# Fitting a nanobody to a LytTR-type domain

The surface this nanobody covers has two parts: a helical patch rich in aromatic side chains, and an exposed strand flanked by loops. It belongs to an HTH LytTR-type domain-containing protein from Blautia wexlerae.

Target sequence: MTLNDVDYLEAQNKQVLVCLSNGTTLKIRELFAKCEGVFTPAKGFFKCHRSYIVNLSHIKQFTRTMVTTGISSVPISRNNYSAFKDAYFSYMFDSNSG

Starting nanobody: QVQLAETGGGLVQPGGARTLSCAASESIRRFKIMGWYRQAPGKPRELVAEIMSNGVLIYGDSLKGRFTISRDNAANTVNLQMNNLAPEDTALYYCNARSGPGPSGDQYWGQGTQVTVSS

This is the structural model for those sequences.
Amino acid sequence: MTLNDVDYLEAQNKQVLVCLSNGTTLKIRELFAKCEGVFTPAKGFFKCHRSYIVNLSHIKQFTRTMVTTGISSVPISRNNYSAFKDAYFSYMFDSNSG
Amino acid sequence: QVQLAETGGGLVQPGGARTLSCAASESIRRFKIMGWYRQAPGKPRELVAEIMSNGVLIYGDSLKGRFTISRDNAANTVNLQMNNLAPEDTALYYCNARSGPGPSGDQYWGQGTQVTVSS
Repeated sequence: MTLNDVDYLEAQNKQVLVCLSNGTTLKIRELFAKCEGVFTPAKGFFKCHRSYIVNLSHIKQFTRTMVTTGISSVPISRNNYSAFKDAYFSYMFDSNSG
Repeated sequence: QVQLAETGGGLVQPGGARTLSCAASESIRRFKIMGWYRQAPGKPRELVAEIMSNGVLIYGDSLKGRFTISRDNAANTVNLQMNNLAPEDTALYYCNARSGPGPSGDQYWGQGTQVTVSS
């Protein structure tokens, strides 16, 4: 498994679900906070909800409340929407202008 | 200066459909984001839909899946297909284009086209 295989992560009690682009879900016994240290904005990931981290490069569409990767959608916290949109636009508009 | 021209507005009956088109005076491939906004009297302007140069779509919350944005490179337009229209969709619809992240000099608006939904 590489980071580019991942659509999103979901926190579940004592484990994290890793949802892959091929539709497979992996379960890992880790704290979500540790996953936040691996799946970082520098690597193209964003925590859009207290229980979800999404791969920005795999986004197909989003609304104020949901982001879609492939056929799966995950929620965006209403308090996080502005930061999520700003992060996504920064990702899209990479400062390589010119 | 980039110019955006909206067409397709007008009067439509409830339940009806309409396609808005936004033509640009320059190639639409120049813009990182193009989209549609709307404003009804006495209400703030709201996002309807945006399409990014990489194909990612952004929809406003109030549309309930009834609207679809698309890019037509051959026609050099960005189109908004509106279905099952209701009176709450009555508004002035604006095309918007952004060529970079900056707020000024990188953003362009059309004059708007009125869509009126009434029985």

Numbering runs sequentially along each chain, without an antibody scheme. Every structure and binding change here is a computed prediction, unconfirmed by measurement.

At the start, the binder's CDR2 lies along the target's strand, with L57 and Y59 making backbone hydrogen bonds. Binder residues from all three CDRs meet the target's helical Y88, F89, M92 and F93, while framework D61 forms a salt bridge with target R64. Each step mutates the best design so far, called the template, and is compared with it.

## 1. Q107K

Q: What does Q107K, which adds a positive charge to the binder's CDR3, do?

A: Predicted affinity is essentially unchanged. Neither glutamine nor lysine keeps a steady contact with the target. Binder P101 gains a contact with target F89, without evident benefit, and the template stays as it is.

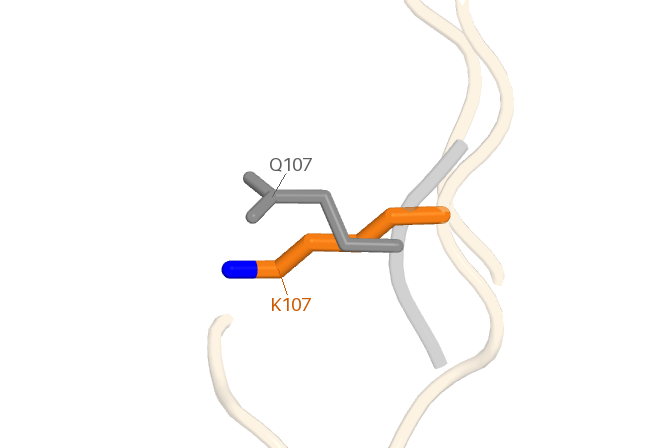
Q107K, with the old side chain in gray and the new in orange; target residues, blue in these close-ups, are too distant to appear here. Dashes in these pictures mark polar contacts in a single prediction; the text follows the consensus of the predictions, so the two can differ.

## 2. M52L

Q: How does the binder fare with M52L in CDR2?

A: The modelled interaction gets stronger. Methionine touches target Y88, F89 and M92; leucine keeps the aromatic partners and gives up M92, while binder V56 gains target F62. A shorter, less flexible hydrophobic side chain may let the loop seat more snugly. M52L enters the template.

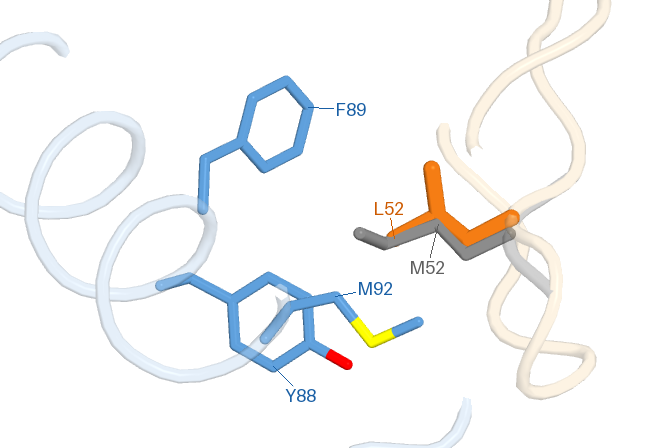
M52L beside target Y88, F89 and M92.

## 3. V56W

Q: What happens when V56W puts a large aromatic side chain in CDR2?

A: Predicted affinity decreases sharply. Valine nestles among target I59, K60, F62 and Y88, where strand and helix meet. With tryptophan, no reliable binding arrangement emerges, suggesting that this niche has little spare room. Valine stays.

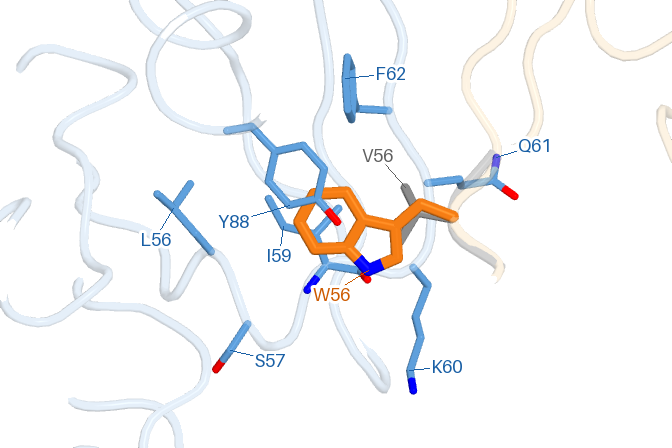
V56W laid onto the earlier design's pose, with target L56, S57, I59, K60, Q61, F62 and Y88.

## 4. I58F

Q: What comes of I58F, which exchanges an aliphatic CDR2 side chain for a ring?

A: The variant comes out far behind in the prediction. Isoleucine bridges target F62 and F89, whereas the phenylalanine variant cannot be placed on the target with confidence. Aromatic neighbors can welcome another ring, but this gap is probably the wrong shape for one. The mutation is dropped.

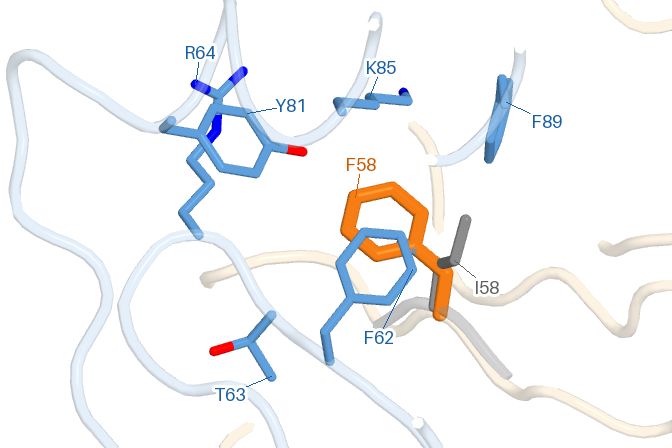
I58F among target F62, T63, R64, Y81, K85 and F89.

## 5. P101V

Q: How does P101V in the binder's CDR3 affect binding?

A: Predicted affinity increases. Proline rests against target F93, while valine reaches both F89 and F93. Its branched side chain plausibly covers the aromatic patch better, and removing proline may also free the loop to adjust. P101V is carried forward.

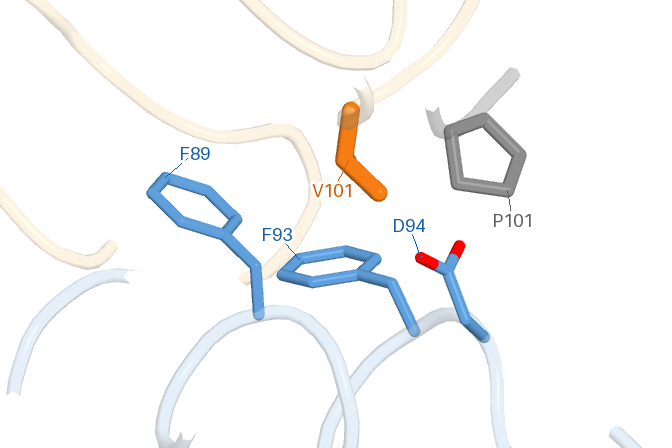
P101V with target F89, F93 and D94.

## 6. I33P

Q: What is the effect of I33P in CDR1?

A: It is computed to be unfavorable. Isoleucine leans on target F89, but proline has no lasting contact, and binder I58 loses F89 too. The likely cost is poorer hydrophobic coverage of that ring. The template keeps isoleucine.

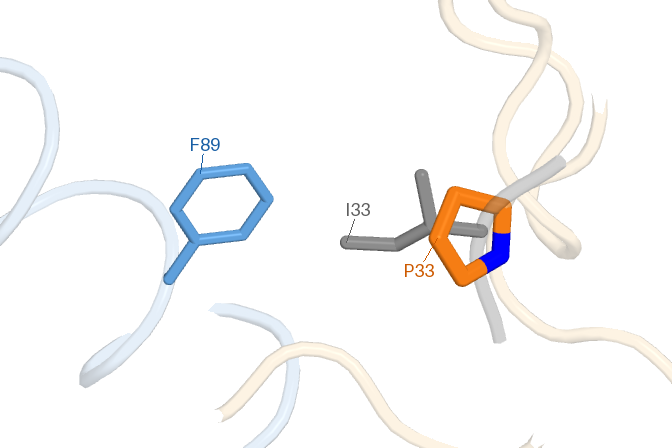
I33P near target F89.

## 7. Y59R

Q: Does Y59R, a charged replacement in CDR2, alter the prediction?

A: The modelled interaction is about as strong as before. Tyrosine and arginine both hydrogen-bond to target F62 backbone to backbone, a link that needs no particular side chain. The template is unchanged.

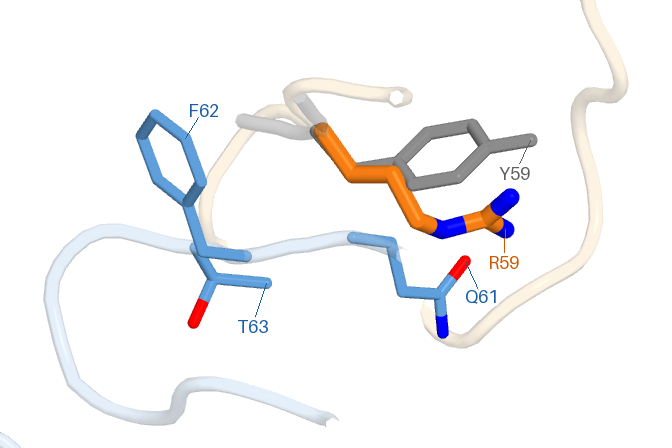
Y59R alongside target Q61, F62 and T63.

## 8. G55S

Q: What follows when G55S adds a small polar side chain to CDR2?

A: The variant comes out level in the prediction. Serine, like glycine, only grazes target K60. Binder L57 picks up a contact with target Q61, apparently worth little. Serine seems tolerated at this margin of the interface, but is not adopted.

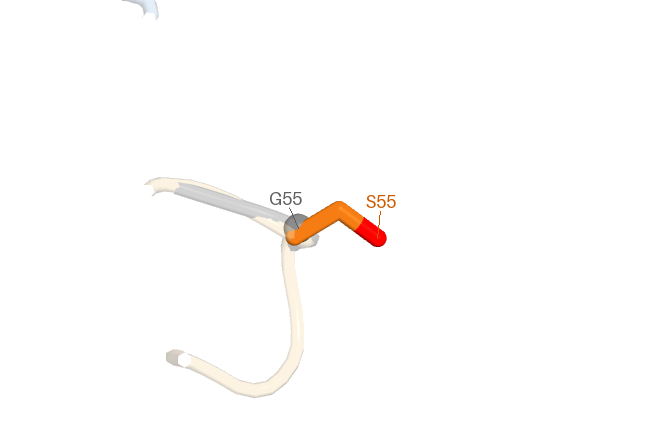
G55S, with no target residue near enough to draw.

## 9. I33G

Q: How does the design respond to I33G, which removes a CDR1 side chain?

A: It is expected to be a weaker binder. The isoleucine's contact with target F89 disappears, and binder L52 loses target Y88. As with proline, a neighbor is disturbed, suggesting that I33 both covers F89 and supports the surrounding side chains. I33 remains.

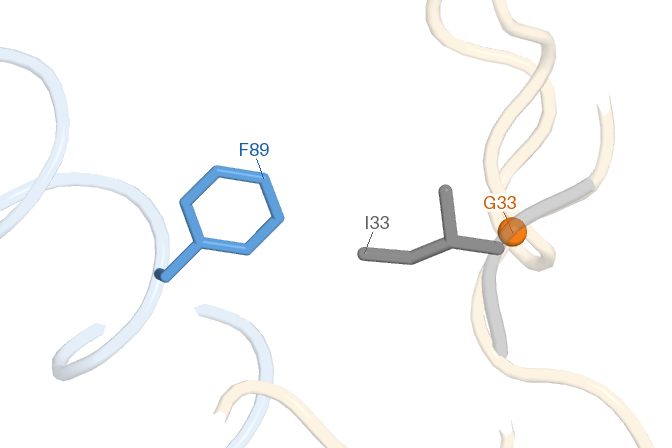
I33G near target F89.

## 10. S53I

Q: What does S53I, a hydrophobic replacement in CDR2, bring?

A: Predicted affinity holds roughly steady. Serine only brushes target F93, while isoleucine sits against it. Other binder residues already meet that ring, so further coverage may add little. The template retains serine.

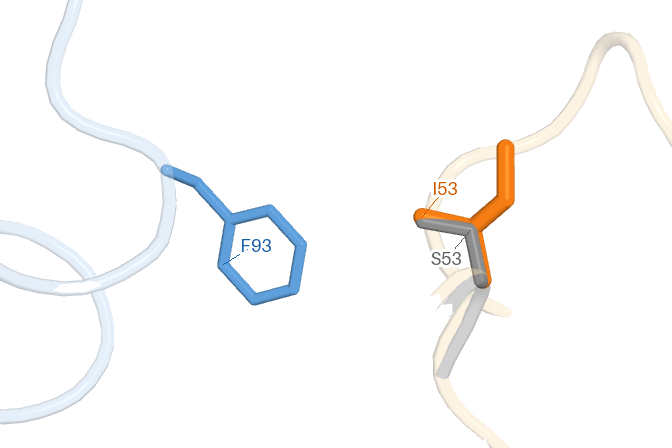
S53I next to target F93.

## 11. S99T and Q107E

Q: What do S99T and Q107E, both in CDR3, do together?

A: The pair comes out ahead in the prediction. Neither position holds a steady target contact before or after, so the contacts do not explain the gain. Loop shape or overall charge might matter, but neither mutation is tried alone and neither can take the credit. Both join the template.

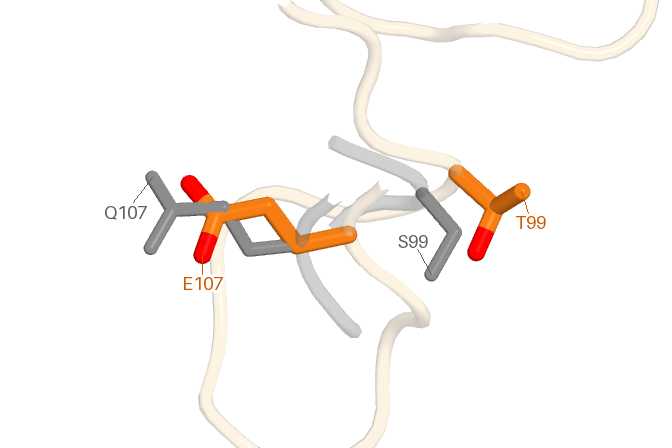
S99T and Q107E, with no target residue within drawing distance.

## 12. L52F

Q: Where does L52F in CDR2 leave the design?

A: The modelled interaction gets much weaker. In the current template, leucine fits against target Y88, F89 and F93. Phenylalanine leaves the complex without a dependable model, perhaps because a rigid ring cannot fit where methionine and leucine do. Leucine is kept.

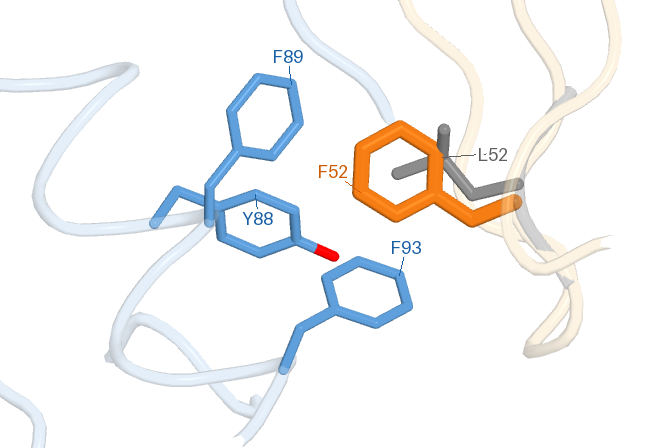
L52F facing target Y88, F89 and F93.

## 13. V101L

Q: What happens when V101L lengthens a CDR3 side chain?

A: Predicted affinity decreases. Both valine and leucine touch target F89 and F93, so the contacts alone give no reason. Valine's compact shape, branched close to the backbone, may suit the spot better than either leucine or proline. The template keeps V101.

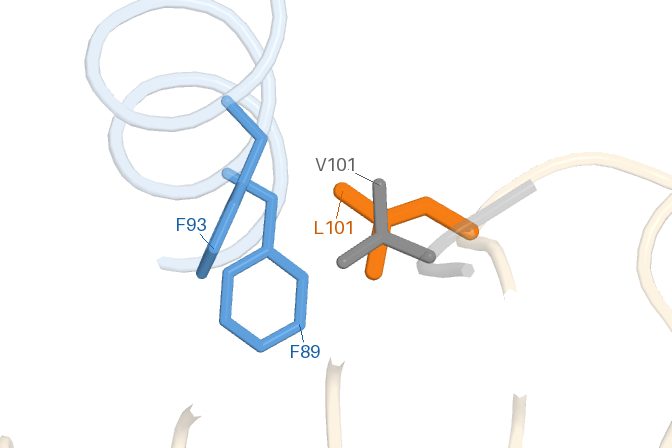
V101L with target F89 and F93.

## 14. L52Y and V101I

Q: How do L52Y in CDR2 and V101I in CDR3 fare as a pair?

A: The combination is computed to be strongly unfavorable. Tyrosine retains target F89 and F93 but loses Y88, isoleucine keeps valine's partners, and binder I33 loses F89. Crowding by a ring at 52 would agree with L52F, though the mutations' effects cannot be separated here. Neither is adopted.

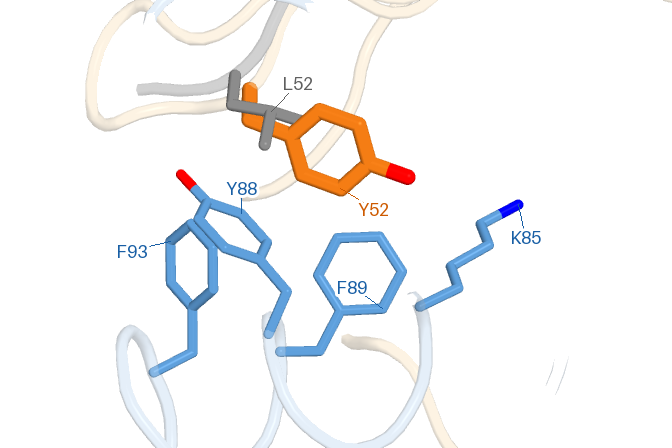
L52Y with target K85, Y88, F89 and F93.

## 15. V56K

Q: What is the result of V56K, which gives CDR2 a long, charged side chain?

A: This variant is expected to be a much weaker binder. Valine's fit among target I59, K60, F62 and Y88 gives way to an uncertain placement of the nanobody. Taken with V56W, this suggests a niche too tight for long or bulky residues, and burying a charge could add to the cost. V56 stays.

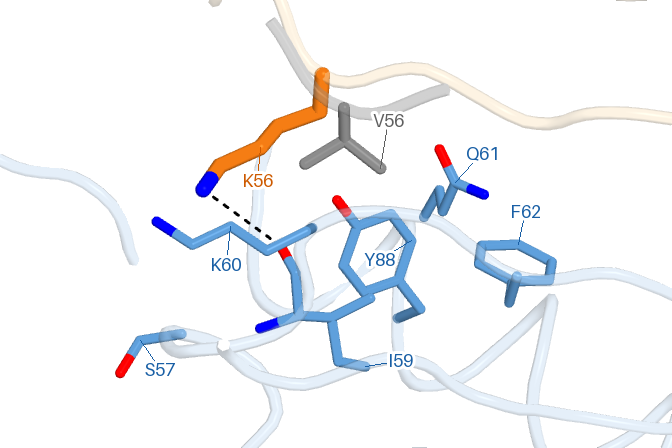
V56K among target S57, I59, K60, Q61, F62 and Y88.

## 16. Y59L

Q: What does Y59L, an aliphatic replacement in CDR2, change?

A: The change is computed to be favorable. The backbone hydrogen bond to target F62 persists and no new contact appears, leaving the gain unexplained by contacts. Leucine may sit more comfortably in the binder's own strand than tyrosine or arginine. Y59L becomes part of the template.

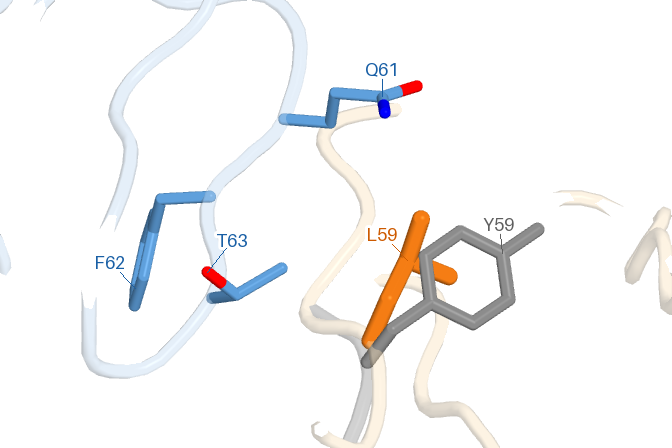
Y59L alongside target Q61, F62 and T63.

## 17. N54F

Q: How does N54F, which swaps a CDR2 amide for a ring, turn out?

A: Predicted affinity stays about the same. Asparagine hydrogen-bonds to target Y88 and touches F93. Phenylalanine trades that bond for nonpolar contact with Y88, M92 and F93, while binder V56 loses target F62 and Y88. The gains and losses may cancel, and N54 is retained.

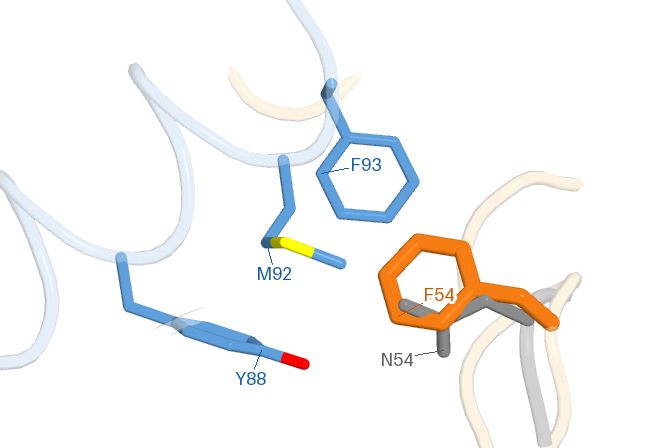
N54F against target Y88, M92 and F93.

## The resulting design

The best design is the template from step 16, carrying M52L, Y59L, S99T, P101V and Q107E. It comes out far ahead of the starting nanobody in the prediction, with a confidently modelled interface.

Final sequence: QVQLAETGGGLVQPGGARTLSCAASESIRRFKIMGWYRQAPGKPRELVAEILSNGVLILGDSLKGRFTISRDNAANTVNLQMNNLAPEDTALYYCNARTGVGPSGDEYWGQGTQVTVSS

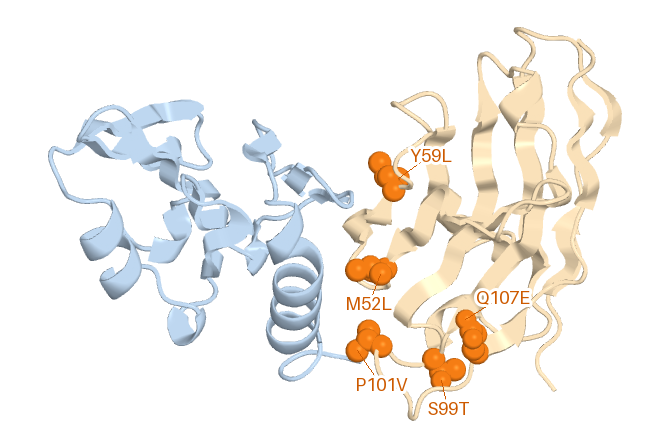
The whole final complex, with the target in pale blue, the binder in pale orange and side chains that differ from the start as orange spheres.

## What this target wants

The predictions favor compact aliphatic side chains against the target's aromatic surface. Binder L52 meets target Y88, F89 and F93, with V101 also covering F89 and F93, and I33 supporting F89. Binder V56 and I58 fill the space between helix and strand. At the rim, binder K32 touches target F93, N54 hydrogen-bonds to Y88, and D61 lies against R64.

The modelled interface also relies on backbone pairing of binder 57 and 59 with target K60 and F62. Leucine is preferred at 59, and T99 with E107 is favored as a pair, though contacts explain neither preference.

The computed results argue against aromatic rings at binder 52, 56 and 58, lysine at 56, proline or glycine at 33, and leucine at 101. Extra hydrophobic bulk at 53 or 54 is tolerated without predicted gain. Overall, the predictions favor closely fitting side chains in the center of the interface over larger ones.